The target is the putative adenylate kinase of Natronomonas pharaonis.

Target sequence: MRVAVTGTPGTGKTTATEAVETALDVIHLNERIREEGLDAGRDEERDSLVADLDAVEAALAGEDDALIESHLAHHVDADRVVVLRCRPDILQERLVDRGEPAAKAAENAEAEALDVVLSEAVAEHGRESVYEIDTTEASPSAVAEAIEAVIDGERAPAVGTVDFTEHL

Starting binder sequence: RTPEQRERIFERIGRHLLEHILGIDVSGFSPEEVITIAILTLSDDQRERLRRTNPPLFERFQRLAAEWNELQQ

In silico complex, binder last:
């Protein structure tokens, strides 16, 4: 079984995924892309990594029991797609605090308010495979427990549980 | 939230739905043109595609459209 953990940069994917207790092989996809050269360059206008998705999927060949974490994780084959959400003002503050340029942090906050990652995940996997988790008021361990519930089949698919458009 | 802020939010949601879900290029269009296309010119198939792809955002957009229509009266 493959489980993807995706979300806008700043939603806490890496920290929560590192706290997950699972028998699945944990894959931090952005790190693997960098280490193995699986990118096709960068989109300067959007300041985002352009992954070579065919190369990424080939590098994941044989990883049939994996928890795959990345803001790109919903672009790979997966049985369940966890989409982490975070209130855009908190997400923006986190990104600035870790050294992101203010313009890029604002762009990510707007993308989060517009459901960009969620809508991509639904379009690529179907709503029955997507598990929305709001991390705004949750500790990393609480988010990890919610991810574990998705892995164990104890949490139902959910889309549209969060409305952040007031932050536009 | 002022009427201008609501219109900006409505236009931004409309641009996202048209460009990113339907693949319709509206980059040269005014806010009013974007809203008009999103409310009045979409086929039933396009509207169903929006509903299936991102139901919560589409439902929020429909509420804004109803408010917009009331303000035009």
């Amino acid at each position: 079984m493959r489980v993807a953990v995706t979300g806008t940069p700043g939603t806490g994917k890496t920290t929560a995924t590192e706290a997950v207790e699972t028998a699945l092989d944990v894959i931090h996809l952005n790190e693997r892309i960098r280490e193995e050269g699986l990118d096709a360059g960068r989109d300067e206008e959007r300041d985002s990594l352009v992954a070579d998705l065919d190369a990424v999927e080939a590098a994941l060949a044989g990883e049939d029991d994996a928890l795959i974490e990345s803001h790109l994780a919903h672009h790979v084959d997966a049985d369940r797609v966890v989409v982490l959400r975070c209130r855009p003002d908190i997400l923006q503050e986190r990104l600035v605090d870790r050294g992101e340029p203010a313009a890029k942090a604002a762009e990510n906050a707007e993308a989060e308010a517009l459901d960009v990652v969620l809508s991509e995940a639904v379009a690529e996997h179907g709503r029955e495979s997507v598990y929305e988790i709001d991390t705004t008021e949750a500790s990393p361990s609480a988010v990890a427990e919610a991810i574990e519930a998705v892995i164990d089949g104890e949490r139902a698919p959910a889309v549209g549980t969060v409305d952040f458009t007031e932050h536009l | 939230r002022t009427p201008e802020q609501r219109e900006r939010i409505f236009e931004r949601i409309g641009r996202h739905l048209l460009e990113h879900i339907l693949g319709i290029d509206v980059s040269g269009f005014s806010p009013e043109e974007v809203i008009t296309i999103a409310i009045l010119t979409l086929s039933d198939d396009q509207r169903e595609r929006l509903r299936r792809t991102n139901p919560p955002l589409f439902e929020r957009f429909q509420r804004l459209a109803a408010e917009w229509n009331e303000l035009q009266q």

All structures and changes in binding described here are computational predictions, not laboratory measurements.

## Round 1: Positions 53 and 57

The binder takes Thr53 to Met in helix 3 and Leu57 to Phe in helix 4, and is predicted to associate with the target about as readily as the starting design. Both mutations add hydrophobic bulk, but neither design docks in a reliable orientation, so there are no contacts to compare. The starting design remains the parent sequence, the one on which new mutations are made.

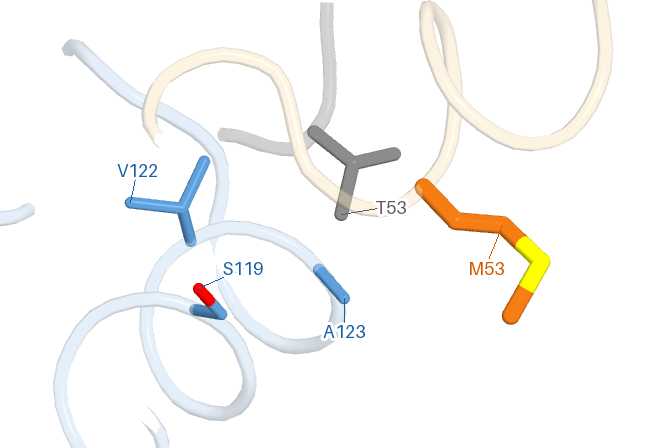
Binder Thr53 to Met beside target Ser119, Val122 and Ala123, with the old side chain gray, the new one orange and target residues blue. Only one of the repeated predictions is pictured each time, with dashes for its possible hydrogen bonds; the description keeps to bonds found in a majority of the models.

## Round 2: Positions 12, 53 and 56

Carrying Arg12 to Tyr, Thr53 to Leu and Pro56 to His, the binder underperforms the parent sequence in predicted binding. Helix 1 loses a positive charge, helix 3 gains a hydrophobic side chain and helix 4 loses a proline. With the binder's placement still uncertain, contacts cannot explain the decline, and the mutations are dropped.

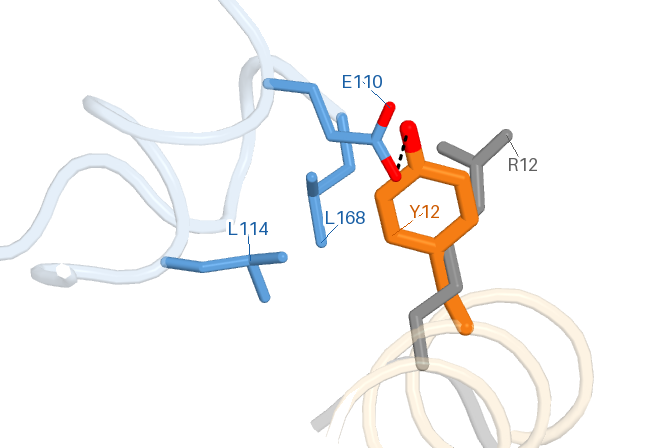
Binder Arg12 to Tyr, with target Glu110, Leu114 and Leu168.

## Round 3: Positions 1, 56 and 60

Arg1 to Leu, Pro56 to Ile and Arg60 to Asn yield a slightly looser binder in the prediction. Two positive charges disappear, one at the binder's N-terminus and one in helix 4. That may suit this acidic target poorly, although no dependable binding geometry supports the idea. The parent sequence stays.

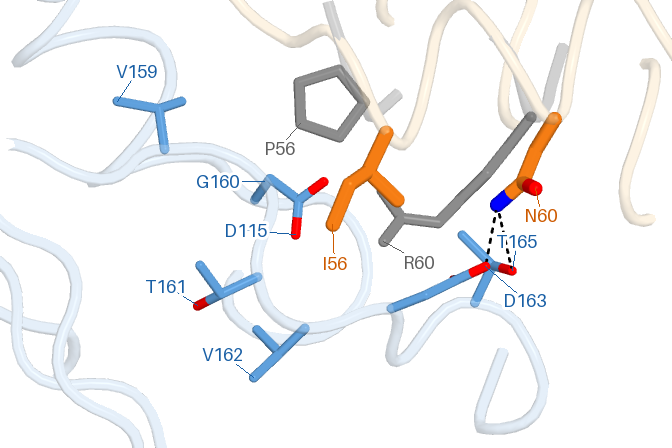
Binder Arg60 to Asn and Pro56 to Ile, with target Asp115, Val159, Val162, Asp163 and Thr165.

## Round 4: Positions 16, 52 and 60

The variant with His16 to Leu, Arg52 to Met and Arg60 to Lys is expected to associate less readily than the parent sequence. Polar side chains in binder helices 1 and 3 become hydrophobic, while position 60 keeps its charge. The complex is too uncertain to show which change is responsible, and none is kept.

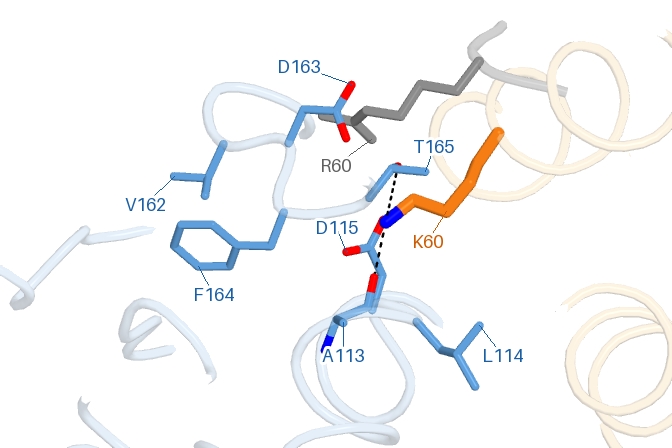
Binder Arg60 to Lys, with target Leu114, Asp115, Val162, Asp163 and Thr165.

## Round 5: Positions 12 and 16

With Arg12 to Tyr and His16 to Thr, the binder falls short of the parent sequence in modelled binding. Both sit in helix 1, where threonine, branched close to the backbone, could weaken the helix. No trustworthy contacts are available to check this, and the pair is discarded.

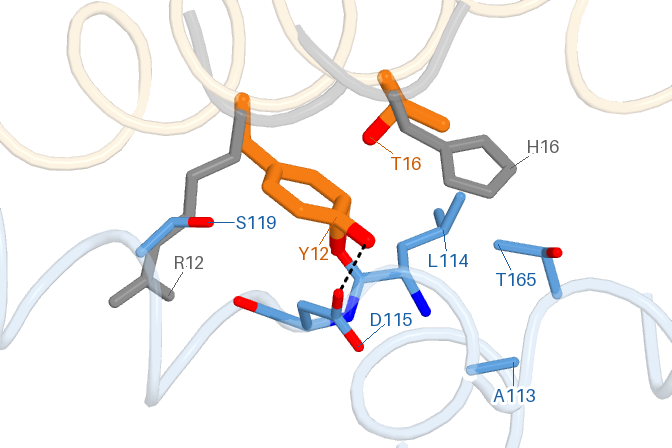
Binder Arg12 to Tyr and His16 to Thr near target Leu114, Asp115 and Thr165, with the old binder laid onto the new pose.

## Round 6: Positions 16 and 41

His16 to Pro and Thr41 to Gly give a binder that is predicted to hold the target more loosely. Neither design settles on a clear site, but folding offers a possible reason: proline interrupts backbone hydrogen bonding in helix 1, and glycine adds flexibility to helix 2. The parent sequence is unchanged.

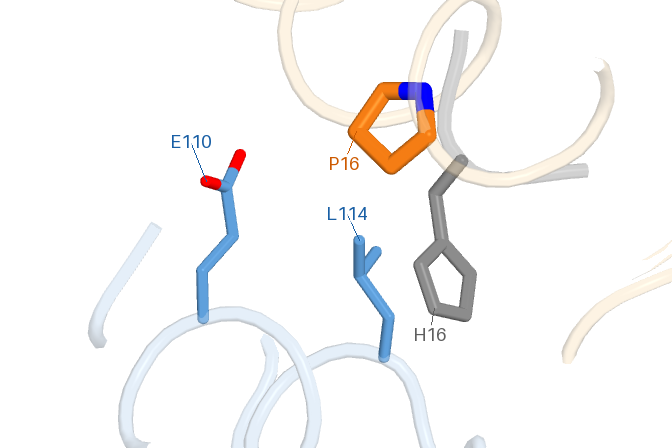
Binder His16 to Pro near target Glu110 and Leu114, with the old binder superimposed on the new pose.

## Round 7: Positions 12, 13 and 60

The Arg12 to Ala, Ile13 to Tyr and Arg60 to Ile variant is computed to associate less readily than the parent sequence. The binder again loses two arginines, and helix 1 must accommodate an aromatic ring. Either could be costly, but the docking remains unresolved. These mutations are set aside.

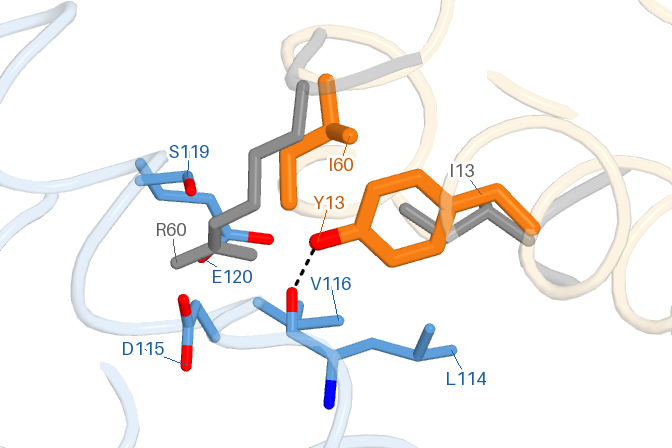
Binder Arg60 to Ile and Ile13 to Tyr near target Leu114, Asp115 and Ser119, with the old binder laid onto the new pose.

## Round 8: Positions 29 and 53

Bearing Phe29 to Trp and Thr53 to Glu, the binder underperforms the parent sequence in predicted binding. One mutation enlarges an aromatic residue in a loop, and the other puts a long acidic side chain in helix 3. Without a well-defined interface the cause stays open, and neither is retained.

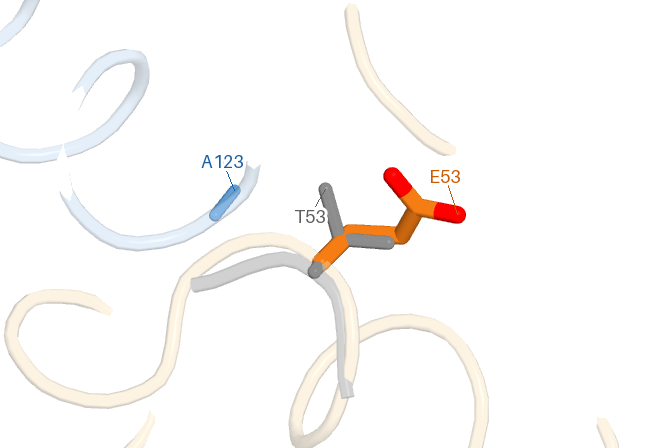
Binder Thr53 to Glu near target Ala123, with the old binder superimposed on the new pose.

## Round 9: Positions 53 and 60

Thr53 to Asp and Arg60 to Lys yield a tighter predicted binder, which becomes the parent sequence. For the first time the binder has a well-defined position. Its Asp53 rests against target Ala123, while its Lys60 lies against target Asp163, forms a salt bridge with it and hydrogen bonds to target Thr165.

A flexible, positively charged lysine is a natural partner for this acidic patch. Yet the same lysine is part of the unsuccessful round 4, so its effect may depend on the accompanying mutations, and the gain belongs to the pair.

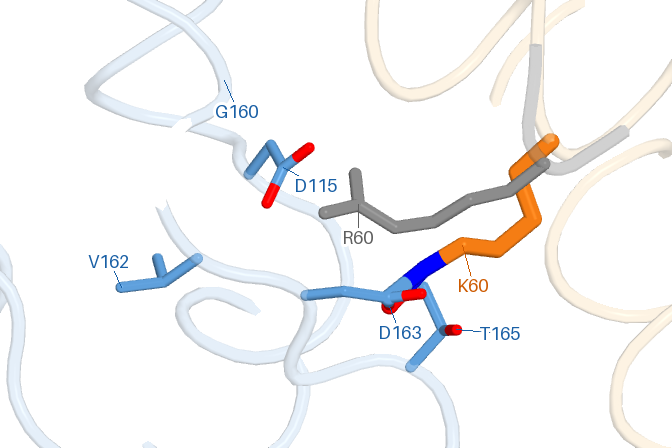
Binder Arg60 to Lys, with target Asp115, Val162, Asp163 and Thr165.

## Round 10: Positions 17 and 54

The variant with Leu17 to Phe and Asn54 to Ala is predicted to associate more readily than the parent sequence, and replaces it. Binder position 17, in helix 1, has no lasting target contact before or after. In the binder's loop, Asn54 sits against target Ser119, which the smaller alanine only grazes.

Other contacts shift too. Binder Ile13 now meets target Leu168, and binder Lys60 gains a hydrogen bond to the backbone of target Val162 while losing its salt bridge to Asp163. Binder Arg1 leaves target Glu166. The gain may therefore reflect a small reseating of the binder.

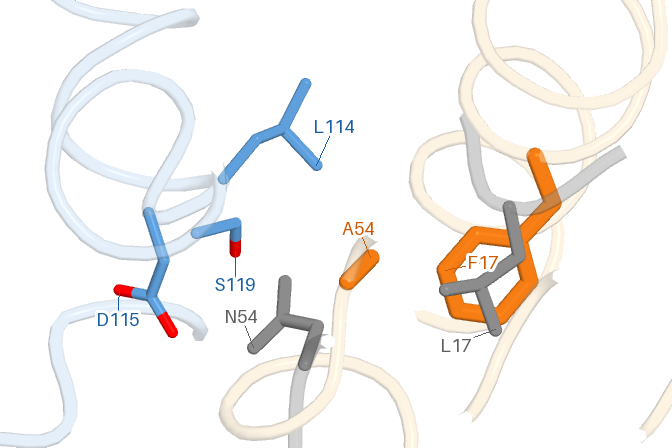
Binder Asn54 to Ala and Leu17 to Phe, with target Leu114, Asp115 and Ser119.

## Round 11: Positions 8, 9 and 12

Carrying Arg8 to Trp, Ile9 to Trp and Arg12 to His, the binder falls far below the parent sequence in modelled binding. In the parent's helix 1, both arginines lie against target Leu168 and hydrogen bond to its backbone, while Ile9 contacts target Thr165. The variant no longer docks reliably and is rejected.

Leu168 ends the target chain, so long, positive hydrogen bond donors plausibly suit it better than rigid rings do.

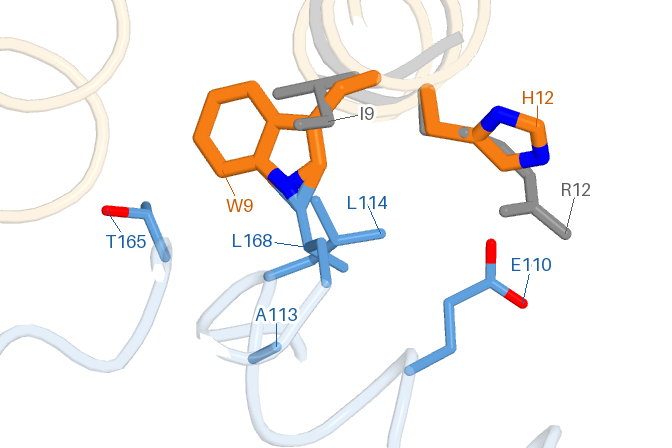
Binder Ile9 to Trp and Arg12 to His near target Leu114, Thr165 and Leu168, with the old binder laid onto the new pose.

## Round 12: Positions 8, 53 and 57

Arg8 to Phe, Asp53 to Ser and Leu57 to Tyr produce a far looser binder in the prediction. Beforehand, binder Arg8 holds target Leu168, binder Asp53 just brushes target Ser119 and Ala123, and binder Leu57 nestles against target Leu114. Afterward, no clear binding mode remains. The phenylalanine side chain cannot replace arginine's hydrogen bond, and tyrosine may crowd the contact between the leucines. The parent sequence stands.

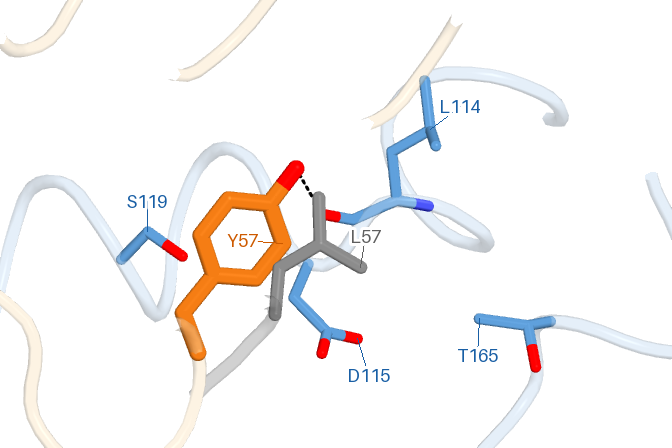
Binder Leu57 to Tyr, with target Leu114, Asp115, Ser119 and Thr165.

## Round 13: Positions 10 and 71

With Phe10 to Leu in helix 1 and Leu71 to Lys in helix 4, the binder is expected to associate more readily than the parent sequence. Neither position keeps a contact with the target in either design, so contacts do not explain the improvement. An effect on the binder's own fold is possible. Both mutations are carried forward.

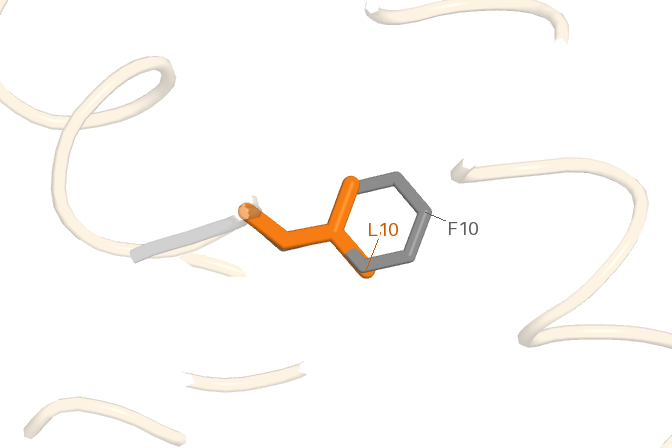
Binder Phe10 to Leu, with no target residue close enough to draw.

## Round 14: Positions 3, 55 and 56

The binder carrying Pro3 to Glu, Pro55 to Gly and Pro56 to Ile far outperforms the parent sequence in predicted binding, and takes its place. Position 3, in helix 1, has no persistent target contact either way. In helix 4, Pro55 touches target Val122, a contact that glycine gives up, and Ile56 lies against target Leu118 and Val159 just as Pro56 does.

Isoleucine may fill this hydrophobic patch better, and removing consecutive prolines may let the start of helix 4 adjust. Ile56 also appears in the slightly unfavorable round 3, however, and no variant isolates its contribution.

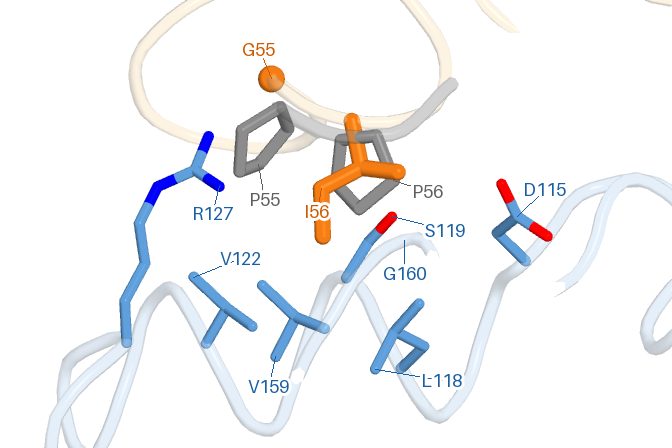
Binder Pro56 to Ile and Pro55 to Gly, with target Leu118, Val122 and Val159.

## Round 15: Positions 8, 57 and 60

Arg8 to Trp, Leu57 to Phe and Lys60 to His yield a far looser predicted binder. In the parent sequence, Arg8 engages target Leu168, and Leu57 rests on target Leu114 and Asp115. Binder Lys60 by now forms a salt bridge with target Asp115, hydrogen bonds to the Val162 backbone and lies along Asp163.

The variant has no dependable placement and is discarded. Histidine is shorter than lysine and mostly uncharged, so it probably cannot sustain that network, though either of the other mutations could also account for the loss.

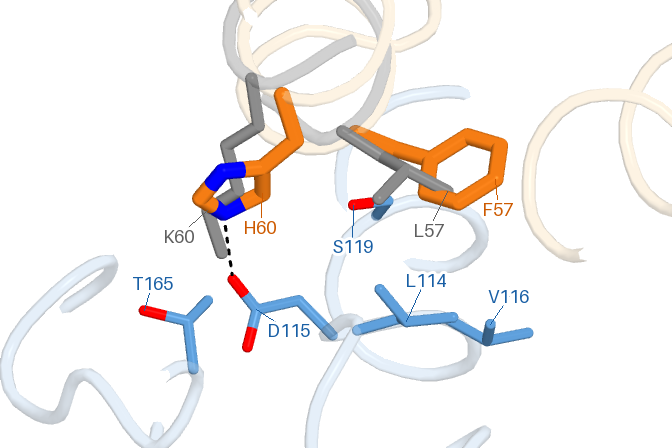
Binder Lys60 to His and Leu57 to Phe near target Leu114, Asp115 and Thr165, with the old binder superimposed on the new pose.

## Round 16: Positions 5, 6 and 32

The variant with Gln5 to Glu and Arg6 to Leu in helix 1 and Glu32 to Ser in helix 2 is computed to associate slightly more readily than the parent sequence. None of these binder residues, old or new, stays in touch with the target, so the small gain has no direct explanation at the interface. All three mutations are kept.

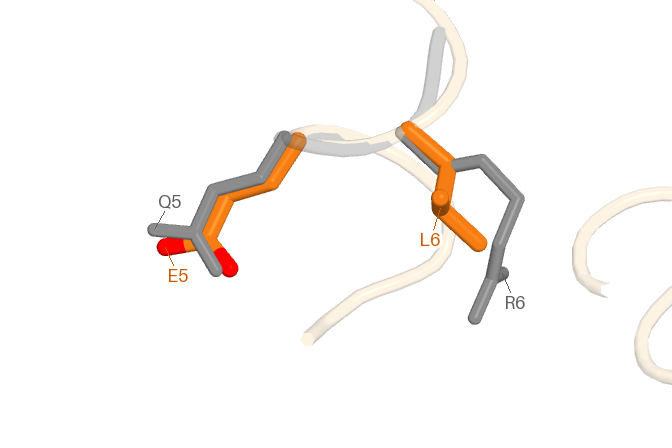
Binder Gln5 to Glu and Arg6 to Leu, with no target residue close enough to draw.

## What the target asks of a binder

The best design combines the mutations of rounds 9, 10, 13, 14 and 16. It is predicted to bind far better than the starting design, with a confidently modelled interface.

Final binder sequence: RTEEELERILERIGRHFLEHILGIDVSGFSPSEVITIAILTLSDDQRERLRRDAGILFEKFQRLAAEWNEKQQ

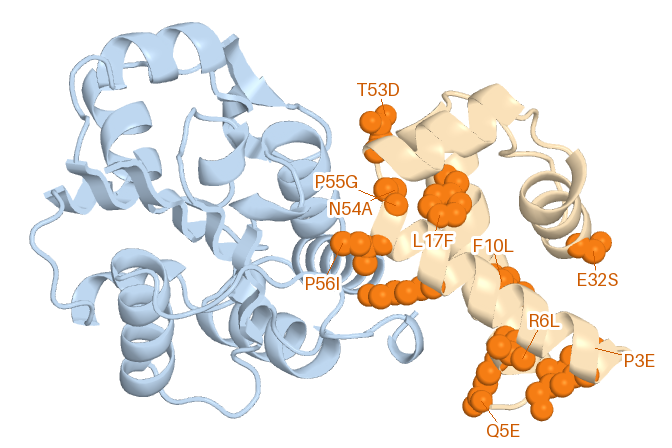
The final complex, with the target pale blue, the binder pale orange and side chains that differ from the start as orange spheres.

The predictions favor an interface carried by two binder helices. On helix 1, long basic side chains and aliphatic ones gather around the target's C-terminus. Arg8 and Arg12 lie against target Leu168, with Arg12 hydrogen bonding to its backbone, while Ile9 and Ile13 cover target Thr165 and Leu168. Binder His16 rests on target Leu114.

On helix 4, the predictions favor aliphatic residues beside charged ones. Ile56 meets target Leu118 and Val159, Leu57 meets target Leu114 and Asp115, and Glu59 forms a salt bridge with target Arg127. Lys60 supplies a long, positive side chain that reaches target Asp115, Asp163 and the Val162 backbone, despite the like charge of target Arg85 nearby.

The predictions disfavor aromatic replacements among these contact residues. All three large losses put a ring at binder position 8, although always alongside other interface mutations. Proline or glycine in the middle of a helix also looks risky, whereas glycine is tolerated at the start of helix 4. Positions without steady target contacts deserve attention too, since changing only those twice improves predicted binding.